# Editing a minibinder against a marine metagenome DHFR domain-containing protein

The target was a DHFR domain-containing protein from a marine metagenome.

Target sequence: MIAAITLDGFIARSSKDKMEWSLDQHLFKQQTTNHTVFVGSTTAKLLNSLLPNRNLVVVNRNSNPKTLLSSVEEGVCFVAGGARTNLLFFEEITDMFLTPHPLFFKKGLSLFHGGPKKIETKLNKRLRVDSVKDLYQYQYTVK

Starting binder sequence: MLYFFLQLLEGMDEKQTEQLFADIINQGVKSYKMTLEEILKKFEEFVKENGDPKVAKKNIRIFKKVLKKKKKSQ

Folding the sequences together gives this model.
């Protein structure tokens, strides 16, 4: 999966958030180029005209993650939100590419929709995204 | 309380945690024009409200350590 995240674990202020607070949109576009990207309908509407050169697949609550993943021939595909779509794919996520932002929304859309799920991770890589902004993506493997 | 960010910290050693906090502080100052005091206040509030008291105390200590290094380098 890939996400911009606040320190208190939110990916958006609301379903209407235009994501102007995020600093990693260029990295997101670069990393997902030539890959399959799974998104929910709300996220798809936000991203539809901005993401050429990738296979954007819109999913819903009735989609089967294992079936969708079995049709992907490349080795890497992304789940790029929102919170319900991230939860839909939860059992299939092997890696999390997270760009932390120094913000605290206190309320909003969480990385995974509403479940009390424990997740065990190990930090694999700290990737420099932009040396001018001192922006780093933290890449975790899921155990 | 189960907060995702606090779970990420459990999979990181203290040196990795210091680096993450340094990146966050630098980004807050550079891109969001936050003061070091503002960043610390918000971080303390978050971990005290959402974490085990022992985990909160540890993370606040590490965060303050990184802040002190940042102040000295200015």
């Amino acid at each position: 999966m890939i996400a911009a995240i606040t320190l208190d674990g939110f990916i958006a202020r609301s379903s209407k958030d235009k994501m102007e607070w995020s600093l990693d949109q260029h990295l997101f576009k670069q990393q997902t180029t030539n890959h399959t990207v799974f998104v929910g309908s709300t996220t798809a509407k936000l991203l539809n005209s901005l993401l050429p050169n990738r296979n954007l697949v819109v999913v819903n609550r009735n989609s089967n993650p294992k079936t969708l993943l079995s049709s992907v021939e490349e080795g890497v595909c992304f789940v790029a939100g929102g919170a319900r779509t991230n939860l839909l794919f939860f059992e299939e996520i092997t890696d999390m590419f997270l760009t932390p932002h120094p913000l605290f929304f206190k309320k909003g859309l969480s990385l995974f929709h509403g479940g009390p799920k424990k997740i065990e991770t190990k930090l694999n890589k700290r990737l420099r995204v932009d040396s001018v902004k001192d922006l780093y993506q933290y890449q975790y493997t899921v155990k | 309380m189960l907060y995702f960010f606090l779970q990420l910290l459990e999979g990181m050693d203290e040196k990795q945690t210091e680096q993450l906090f340094a990146d966050i502080i630098n980004q807050g100052v550079k891109s969001y024009k936050m003061t070091l005091e503002e960043i610390l206040k918000k971080f303390e509030e978050f971990v005290k409200e959402n974490g085990d008291p022992k985990v909160a105390k540890k993370n606040i200590r590490i965060f303050k350590k990184v802040l002190k290094k940042k102040k000295k380098s200015q």

All structures and outcomes here were computed predictions, and none was confirmed by experiment.

## Step 1: F4M+L20F+S31T

In the starting binder, the first baseline, F4 lay against the target's hydrophobic I5, M96, L98, L111, F112 and I119. Binder L20 met target P100 and Y138, while S31 grazed target L23 and K133.

With F4M+L20F+S31T, the modelled interaction got weaker. M4 kept only target F112 and I119, although F20 added target L7. Methionine may have fitted the hydrophobic patch poorly, but its effect was not isolated.

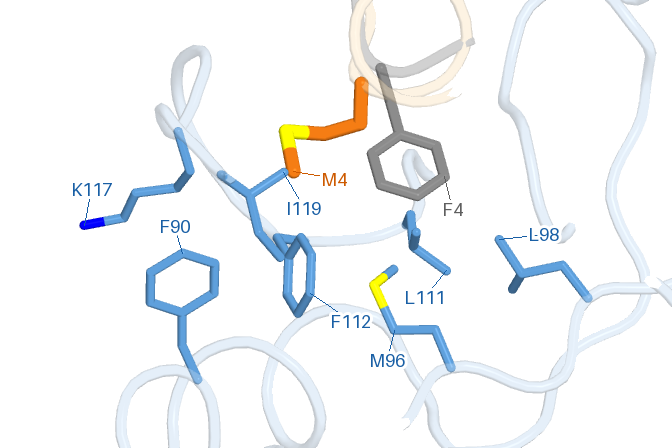
Binder edit F4M near target M96, L98, L111, F112 and I119, with the old side chain gray, the new one orange and target residues blue. Dashes in these pictures mark polar contacts in a single prediction; some don't hold up in repeat predictions, and the text doesn't count them.

## Step 2: M12L+I24E+F46L

These edits replaced hydrophobic binder residues: M12 rested on target L123 and Y140, I24 on target L7 and P102, and F46 on target D8 and F104.

The modelled interaction became much weaker. Both new leucines kept the old partners, whereas E24 sat against target L7 and P100. A carboxylate is costly to strip of water beside nonpolar groups, making I24E the likeliest cause.

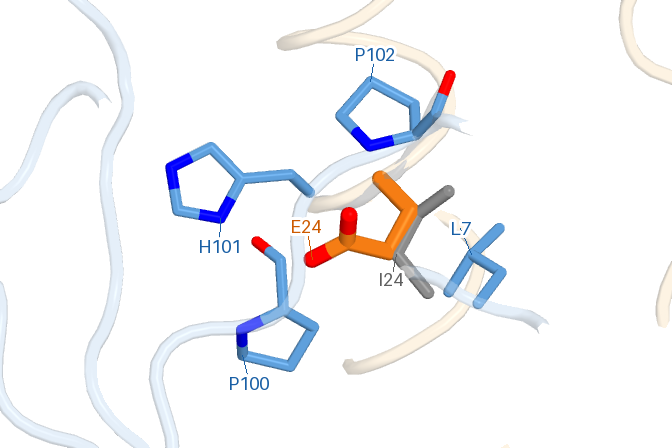
Binder edit I24E beside target L7, P100, H101 and P102.

## Step 3: Y3N+D23G

Binder Y3 only brushed target D8. Binder D23 formed a salt bridge with target R126, lay against Y136 and Y138, and hydrogen-bonded to Y138.

Replacing both weakened the modelled interaction. N3 gained a hydrogen bond to the backbone of target D8, but G23 kept none of the aspartate's contacts. That loss, perhaps compounded by glycine's tendency to loosen helices, probably outweighed the new bond.

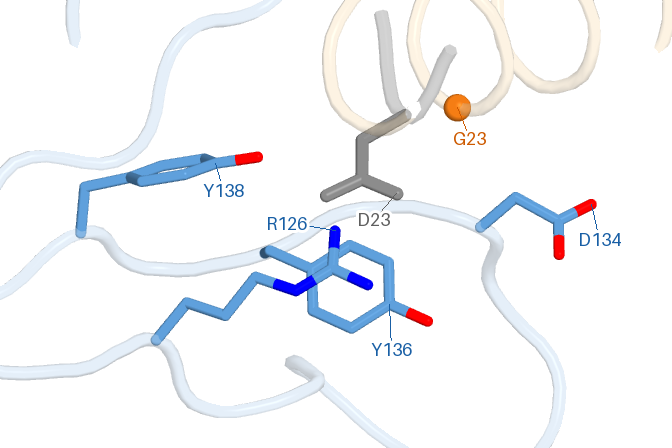
Binder edit D23G with target R126, D134, Y136 and Y138.

## Step 4: F4L+Q7R+K42L

Before these edits, binder F4 covered the hydrophobic patch, Q7 hydrogen-bonded to the backbone of target I119, and K42 leaned on target F104.

A much weaker modelled interaction resulted. L42 still met target F104, but L4 reached only target L111, and R7 lost the backbone bond. The changes in the binder's first helix were the more likely source, though their shares could not be separated.

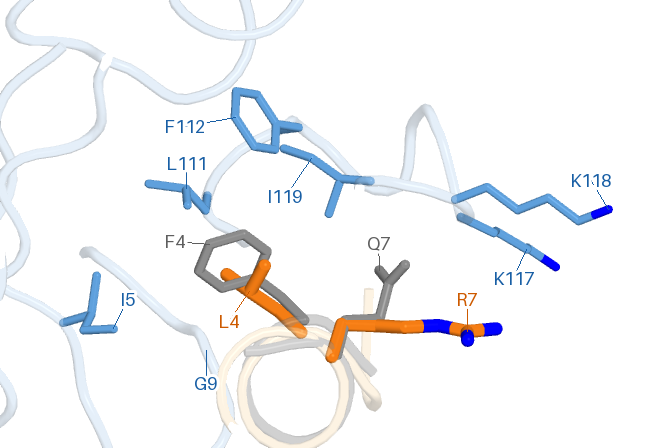
Binder edits F4L+Q7R near target L111, F112, K117 and I119.

## Step 5: Q16I+D23V+I24S

Along the binder's second helix, Q16 touched target L123, D23 engaged target R126, Y136 and Y138, and I24 met target L7 and P102.

The modelled interaction was much weaker after the edits. The binder could not be placed reliably, so no new contacts could be read. Removing a salt bridge and a neighbouring hydrophobic side chain together was a plausible cause, consistent with steps 2 and 3.

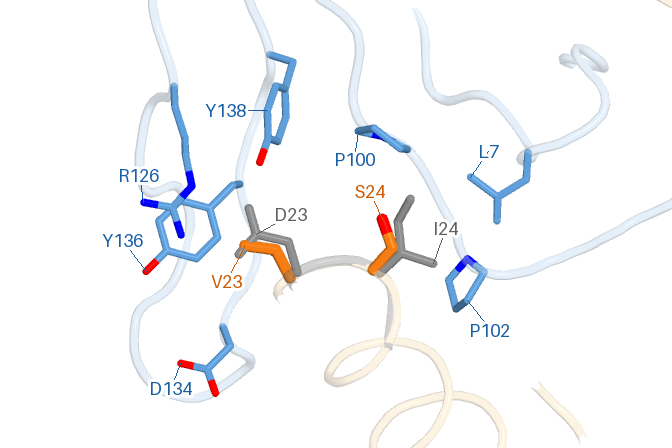
Binder edits D23V+I24S, overlaid on the baseline pose, with target L7, P102, R126 and Y138.

## Step 6: F4I+F5M

This step exchanged adjacent binder rings: F4, on the patch around target L111, and F5, on target L7.

The modelled interaction got stronger, and this design became the baseline. I4 touched target G9 and L111, and M5 reached target I5 as well as L7. Farther away, binder I24 gained target P100 and H101, and binder F43 gained target L7. Since position 4 itself touched less, the smaller pair may have let the whole binder settle better.

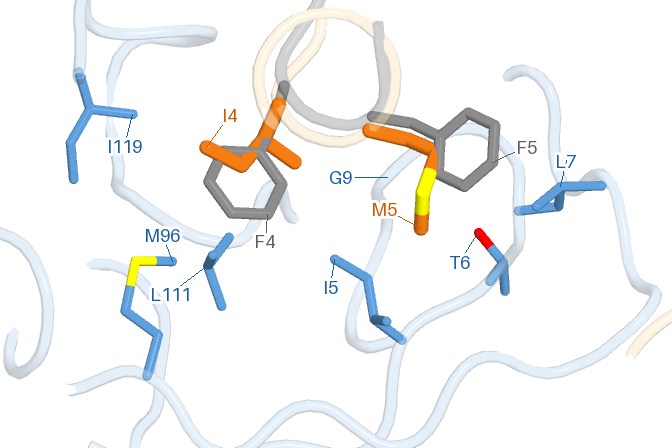
Binder edits F4I+F5M among target I5, L7, G9 and L111.

## Step 7: Q27A+K30H+S31E

Binder Q27 contacted target L23, P102 and L135 and hydrogen-bonded to the K133 backbone. Binder K30 touched target K133 and formed a salt bridge with D134, while binder S31 made little contact.

The edits strengthened the modelled interaction and were carried forward. A27 kept target P102, and H30 hydrogen-bonded to target D134. E31 lay against target L23 and K133 and bonded to the D134 backbone. An acid beside that lysine may have helped offset the lost contacts, though no edit was tested alone.

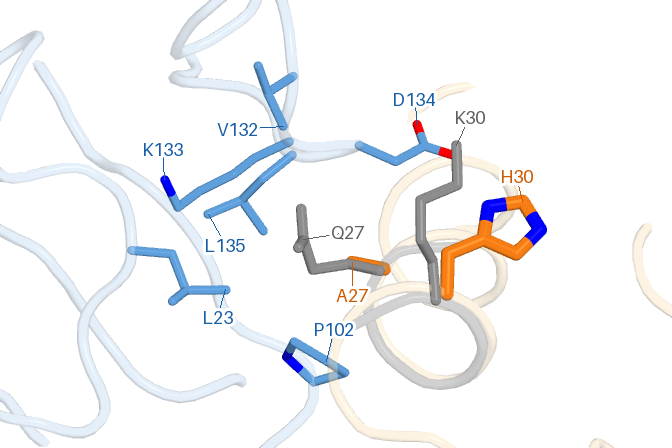
Binder edits Q27A+K30H with target L23, P102, K133 and D134.

## Step 8: M5L+Q7W+Q19A+N26Y

In the new baseline, binder M5 touched target I5, L7 and P100, and Q7 bonded to the backbones of target K117 and I119. Binder Q19 met target R126 and Y138, while N26 skimmed target D134.

Here the modelled interaction weakened sharply. L5 kept only target L7, and A19 lost target R126. W7 lay on target M96, K118 and I119 but lost the I119 hydrogen bond, and Y26 met target D134. Binder E31 also came near that acid, so repulsion may have added to the lost packing.

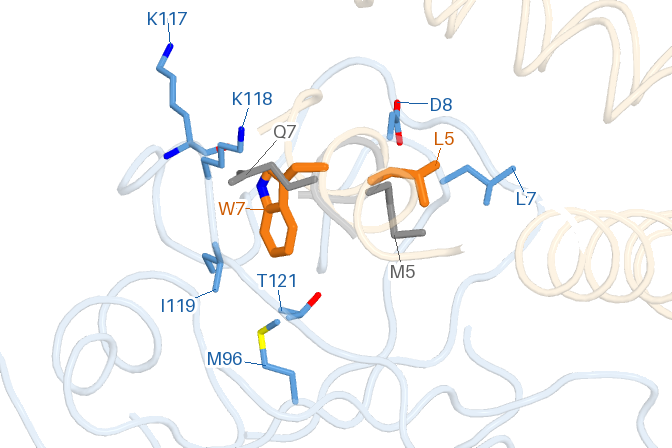
Binder edits M5L+Q7W near target L7, M96, K117, K118 and I119.

## Step 9: M5V+Q19A+N26H

The edits again replaced binder M5, on target I5, L7 and P100; Q19, on target R126 and Y138; and N26, near target D134.

The modelled interaction came out weaker. V5 reached only target L7. H26 hydrogen-bonded to target D134, but binder H30 lost its own bond there and E31 approached the like charge. Valine, like leucine, may have lacked methionine's reach, although Q19A accompanied both and could share the blame.

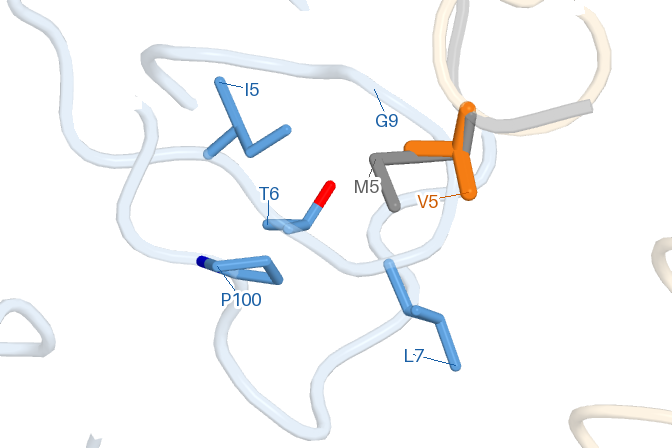
Binder edit M5V beside target I5, L7 and P100.

## Step 10: M1W+L8K+F43T

Binder M1 rested on target P116, L8 on target T121 and Y140, and F43 on target L7 and F104.

Changing them made the modelled interaction much weaker. W1 and T43 made only glancing contact. K8 moved to target P116, K117 and K118, while binder L9 took over target T121. The first helix apparently shifted, perhaps to keep a charge out of the leucine's site.

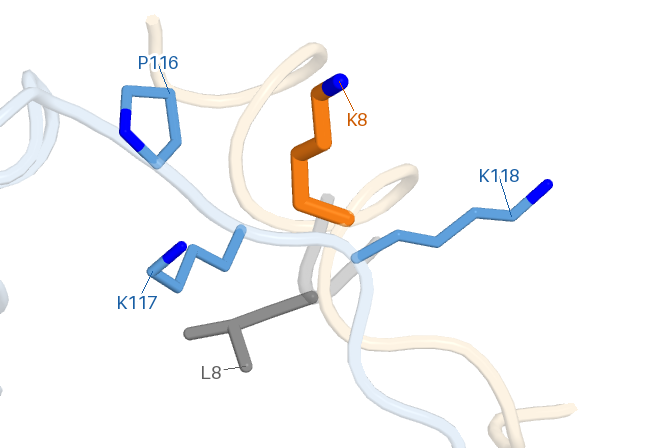
Binder edit L8K near target P116, K117 and K118, with the old binder overlaid on the new pose.

## Step 11: N26S+Y32F

Binder N26 scarcely reached target D134. Binder Y32 sat against target L23, P102 and L103 and hydrogen-bonded to the W21 backbone.

The modelled interaction was essentially unchanged, and the baseline stayed. S26 remained peripheral. F32 lost the hydrogen bond but kept the packing and added target H101, suggesting that the ring mattered more than its hydroxyl.

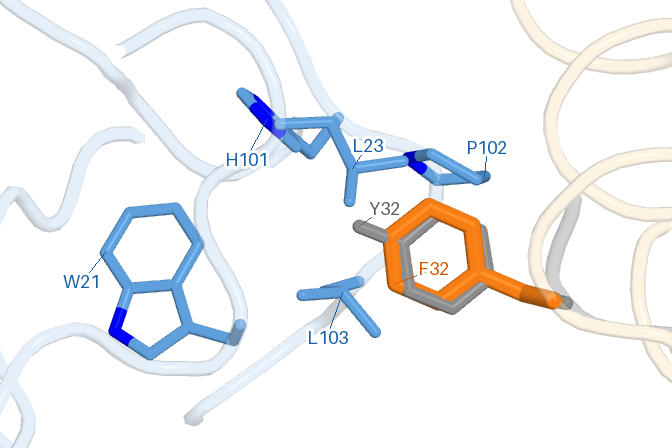
Binder edit Y32F with target W21, L23, H101, P102 and L103.

## Step 12: L20F+Y32F+M34K

Binder L20 contacted target Y138, Y32 occupied its site between target W21 and L103, and M34 brushed target P102.

With these edits the modelled interaction held about steady, and none was kept. F20 added target L7 and P100, F32 behaved as before, and K34 stayed marginal. Extra contact thus brought no evident gain. The tolerance of L20F here also pointed toward the other edits in step 1.

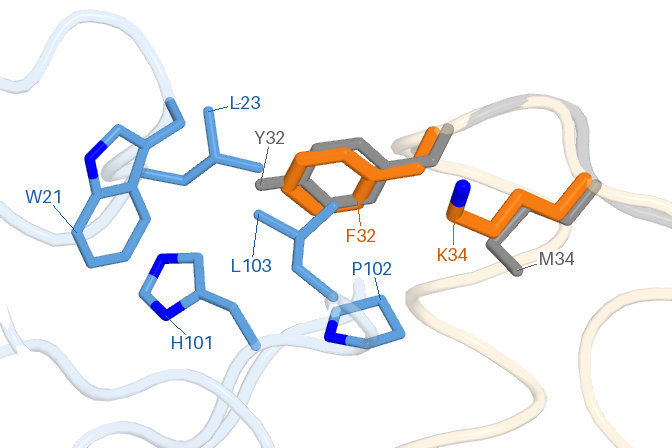
Binder edits Y32F+M34K near target L23, H101, P102 and L103.

## Step 13: L2F+L8Q+Q19Y

Binder L2 lay on target P116, L8 on target T121 and Y140, and Q19 on target R126, with a backbone bond to Y138.

The modelled interaction grew far weaker. F2 moved to target L7 and P100, Q8 moved to target K117 and K118, and Y19 made little contact. The resemblance to step 10 suggested that a polar residue at position 8, even an uncharged one, displaced the first helix.

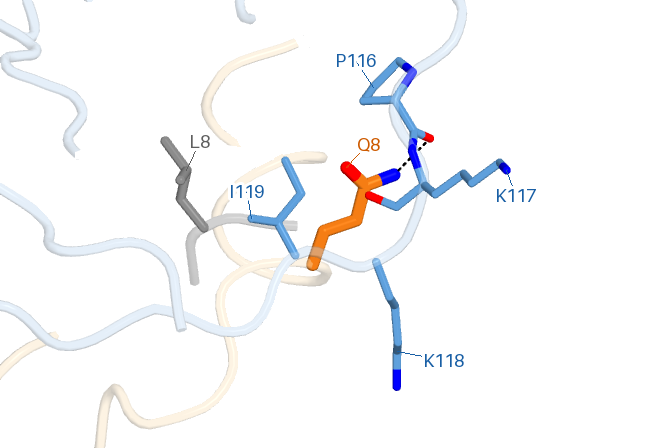
Binder edit L8Q near target K117, K118 and I119, with the old binder overlaid on the new pose.

## Step 14: L8M+Q16K+E31R

This step altered binder L8, on target T121 and Y140; Q16, on target L123; and E31, beside target L23, K133 and D134.

A weaker modelled interaction followed. M8 stayed by target Y140 and added M96 and L98, while K16 kept target L123. R31 lost the bond to target D134 and put a positive charge beside K133, so repulsion was a likely contributor.

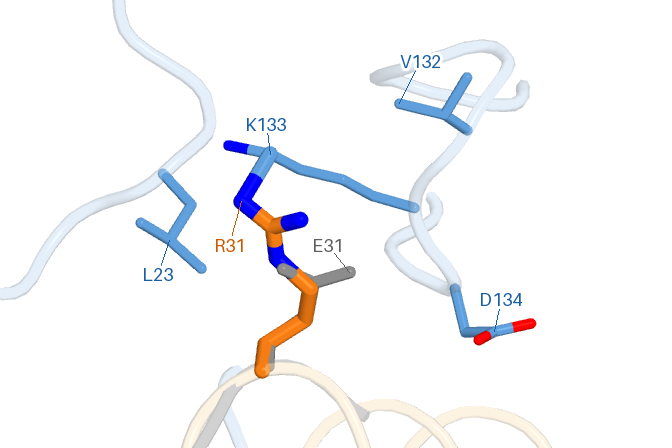
Binder edit E31R with target L23, K133 and D134.

## Step 15: Y3N+Q16E+I39L+G51A

Binder Y3 grazed target D8 and Q16 touched target L123. Neither I39 nor G51 of the binder contacted the target consistently.

The modelled interaction became stronger, and all four edits entered the baseline. N3 hydrogen-bonded to the backbone of target D8, as in step 3, but now with binder D23 intact. E16 kept target L123, L39 skimmed target P102, and A51 had no steady contact. The new bond was a plausible contributor, though effects on charge or the binder's own fold were also possible.

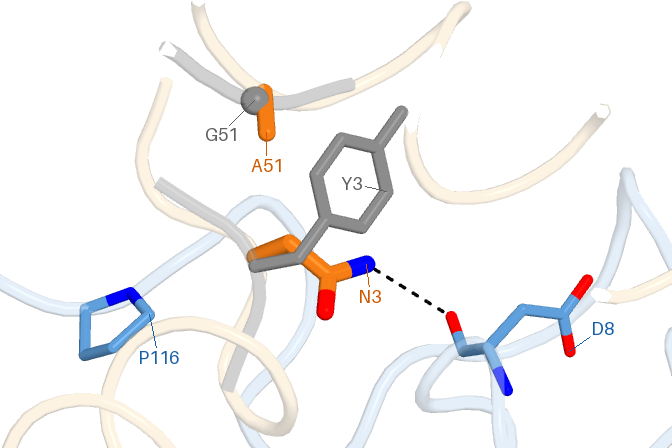
Binder edits Y3N+G51A shown with target D8 and P116.

## Step 16: L20V+D23W

Binder L20 and D23 both touched and hydrogen-bonded to target Y138, and D23 also paired with target R126.

Their replacement left the modelled interaction weaker. V20 still touched target Y138, and W23 lay against target R126, D134 and Y136, but the salt bridge and both hydrogen bonds disappeared. Bulk apparently could not substitute for matched polar chemistry.

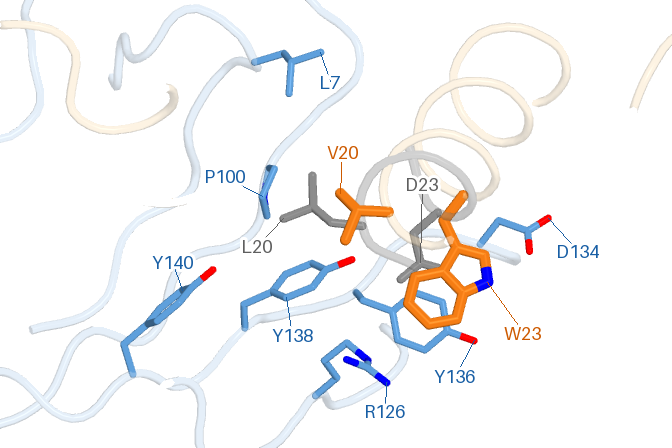
Binder edits L20V+D23W among target R126, D134, Y136 and Y138.

## Step 17: M34W+L39M

Binder M34 and L39 each made only slight contact with target P102.

The edits left the modelled interaction about the same and were not retained. W34 hydrogen-bonded to the backbone of target P102, while M39 had no consistent partner. A bond at the rim may have gained little over bonding to water.

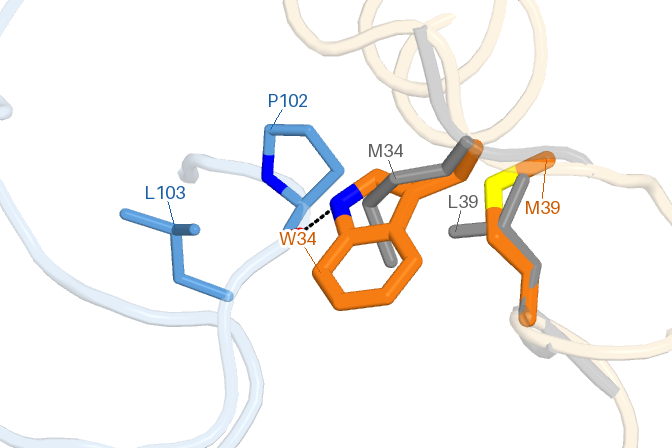
Binder edits M34W+L39M near target P102 and L103.

## Step 18: M5F+E16P+E31Q+Y32R

Binder M5 met target I5, L7 and P100, and E16 met target L123. Binder E31 engaged target L23, K133 and D134, while Y32 covered target L23, P102 and L103.

The modelled interaction weakened. F5 kept only target L7, P16 hardly reached target L123, and Q31 bonded to the backbone of target K133. R32 preserved the bond to target W21 but lost L23 and P102, again suggesting that the ring mattered. Proline may also have disturbed the second helix.

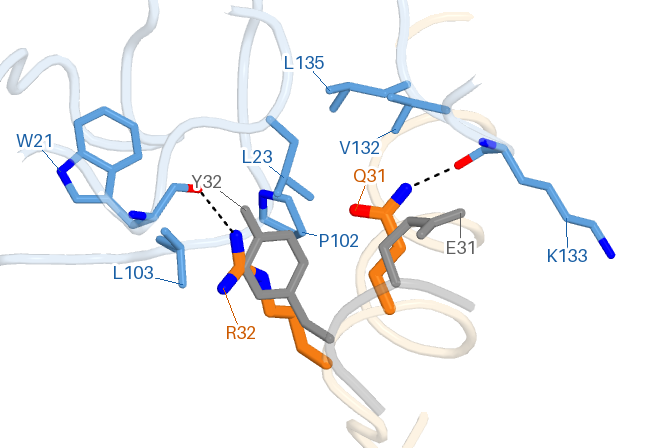
Binder edits E31Q+Y32R with target W21, L23, P102, L103 and K133.

## What the target wants from a binder

The best design came from step 15 and carried Y3N+F4I+F5M+Q16E+Q27A+K30H+S31E+I39L+G51A. Its interface was confidently predicted, and its modelled interaction was much stronger than the starting binder's.

Final binder sequence: MLNIMLQLLEGMDEKETEQLFADIINAGVHEYKMTLEELLKKFEEFVKENADPKVAKKNIRIFKKVLKKKKKSQ

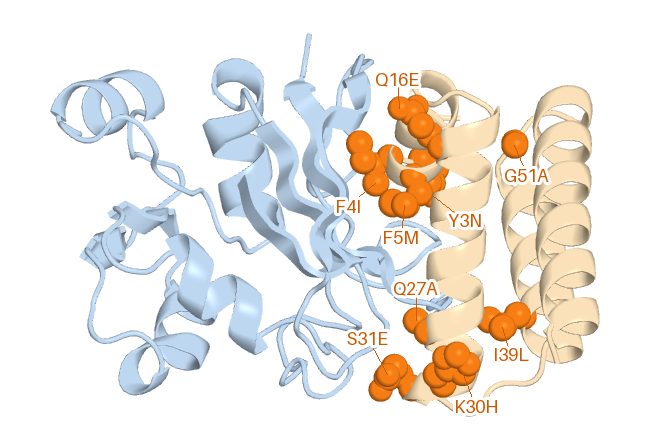
The final complex, with the target pale blue, the binder pale orange and side chains that differ from the start as orange spheres.

Because edits came in groups, preferences at single positions remained inferences. Near the binder's N terminus, the predictions favored asparagine at 3 for the backbone of target D8, isoleucine at 4 with methionine at 5 for target L111, I5 and L7, and leucine at 8 for target T121 and Y140.

On the second helix, they favored aspartate at 23 for target R126 and Y138, a hydrophobic residue at 24 for target L7 and P100 to P102, and an aromatic ring at 32 for target L23, P102 and L103. Binder A27, H30 and E31 together suited the region around target K133 and D134. Binder Q7 kept its bond to target I119, and F43 and F46 stayed against target F104.

The predictions disfavored designs with polar residues at binder positions 8 or 24, without the acid at 23, or with arginine at 31 or 32. They gave little reward for extra bulk or contacts alone.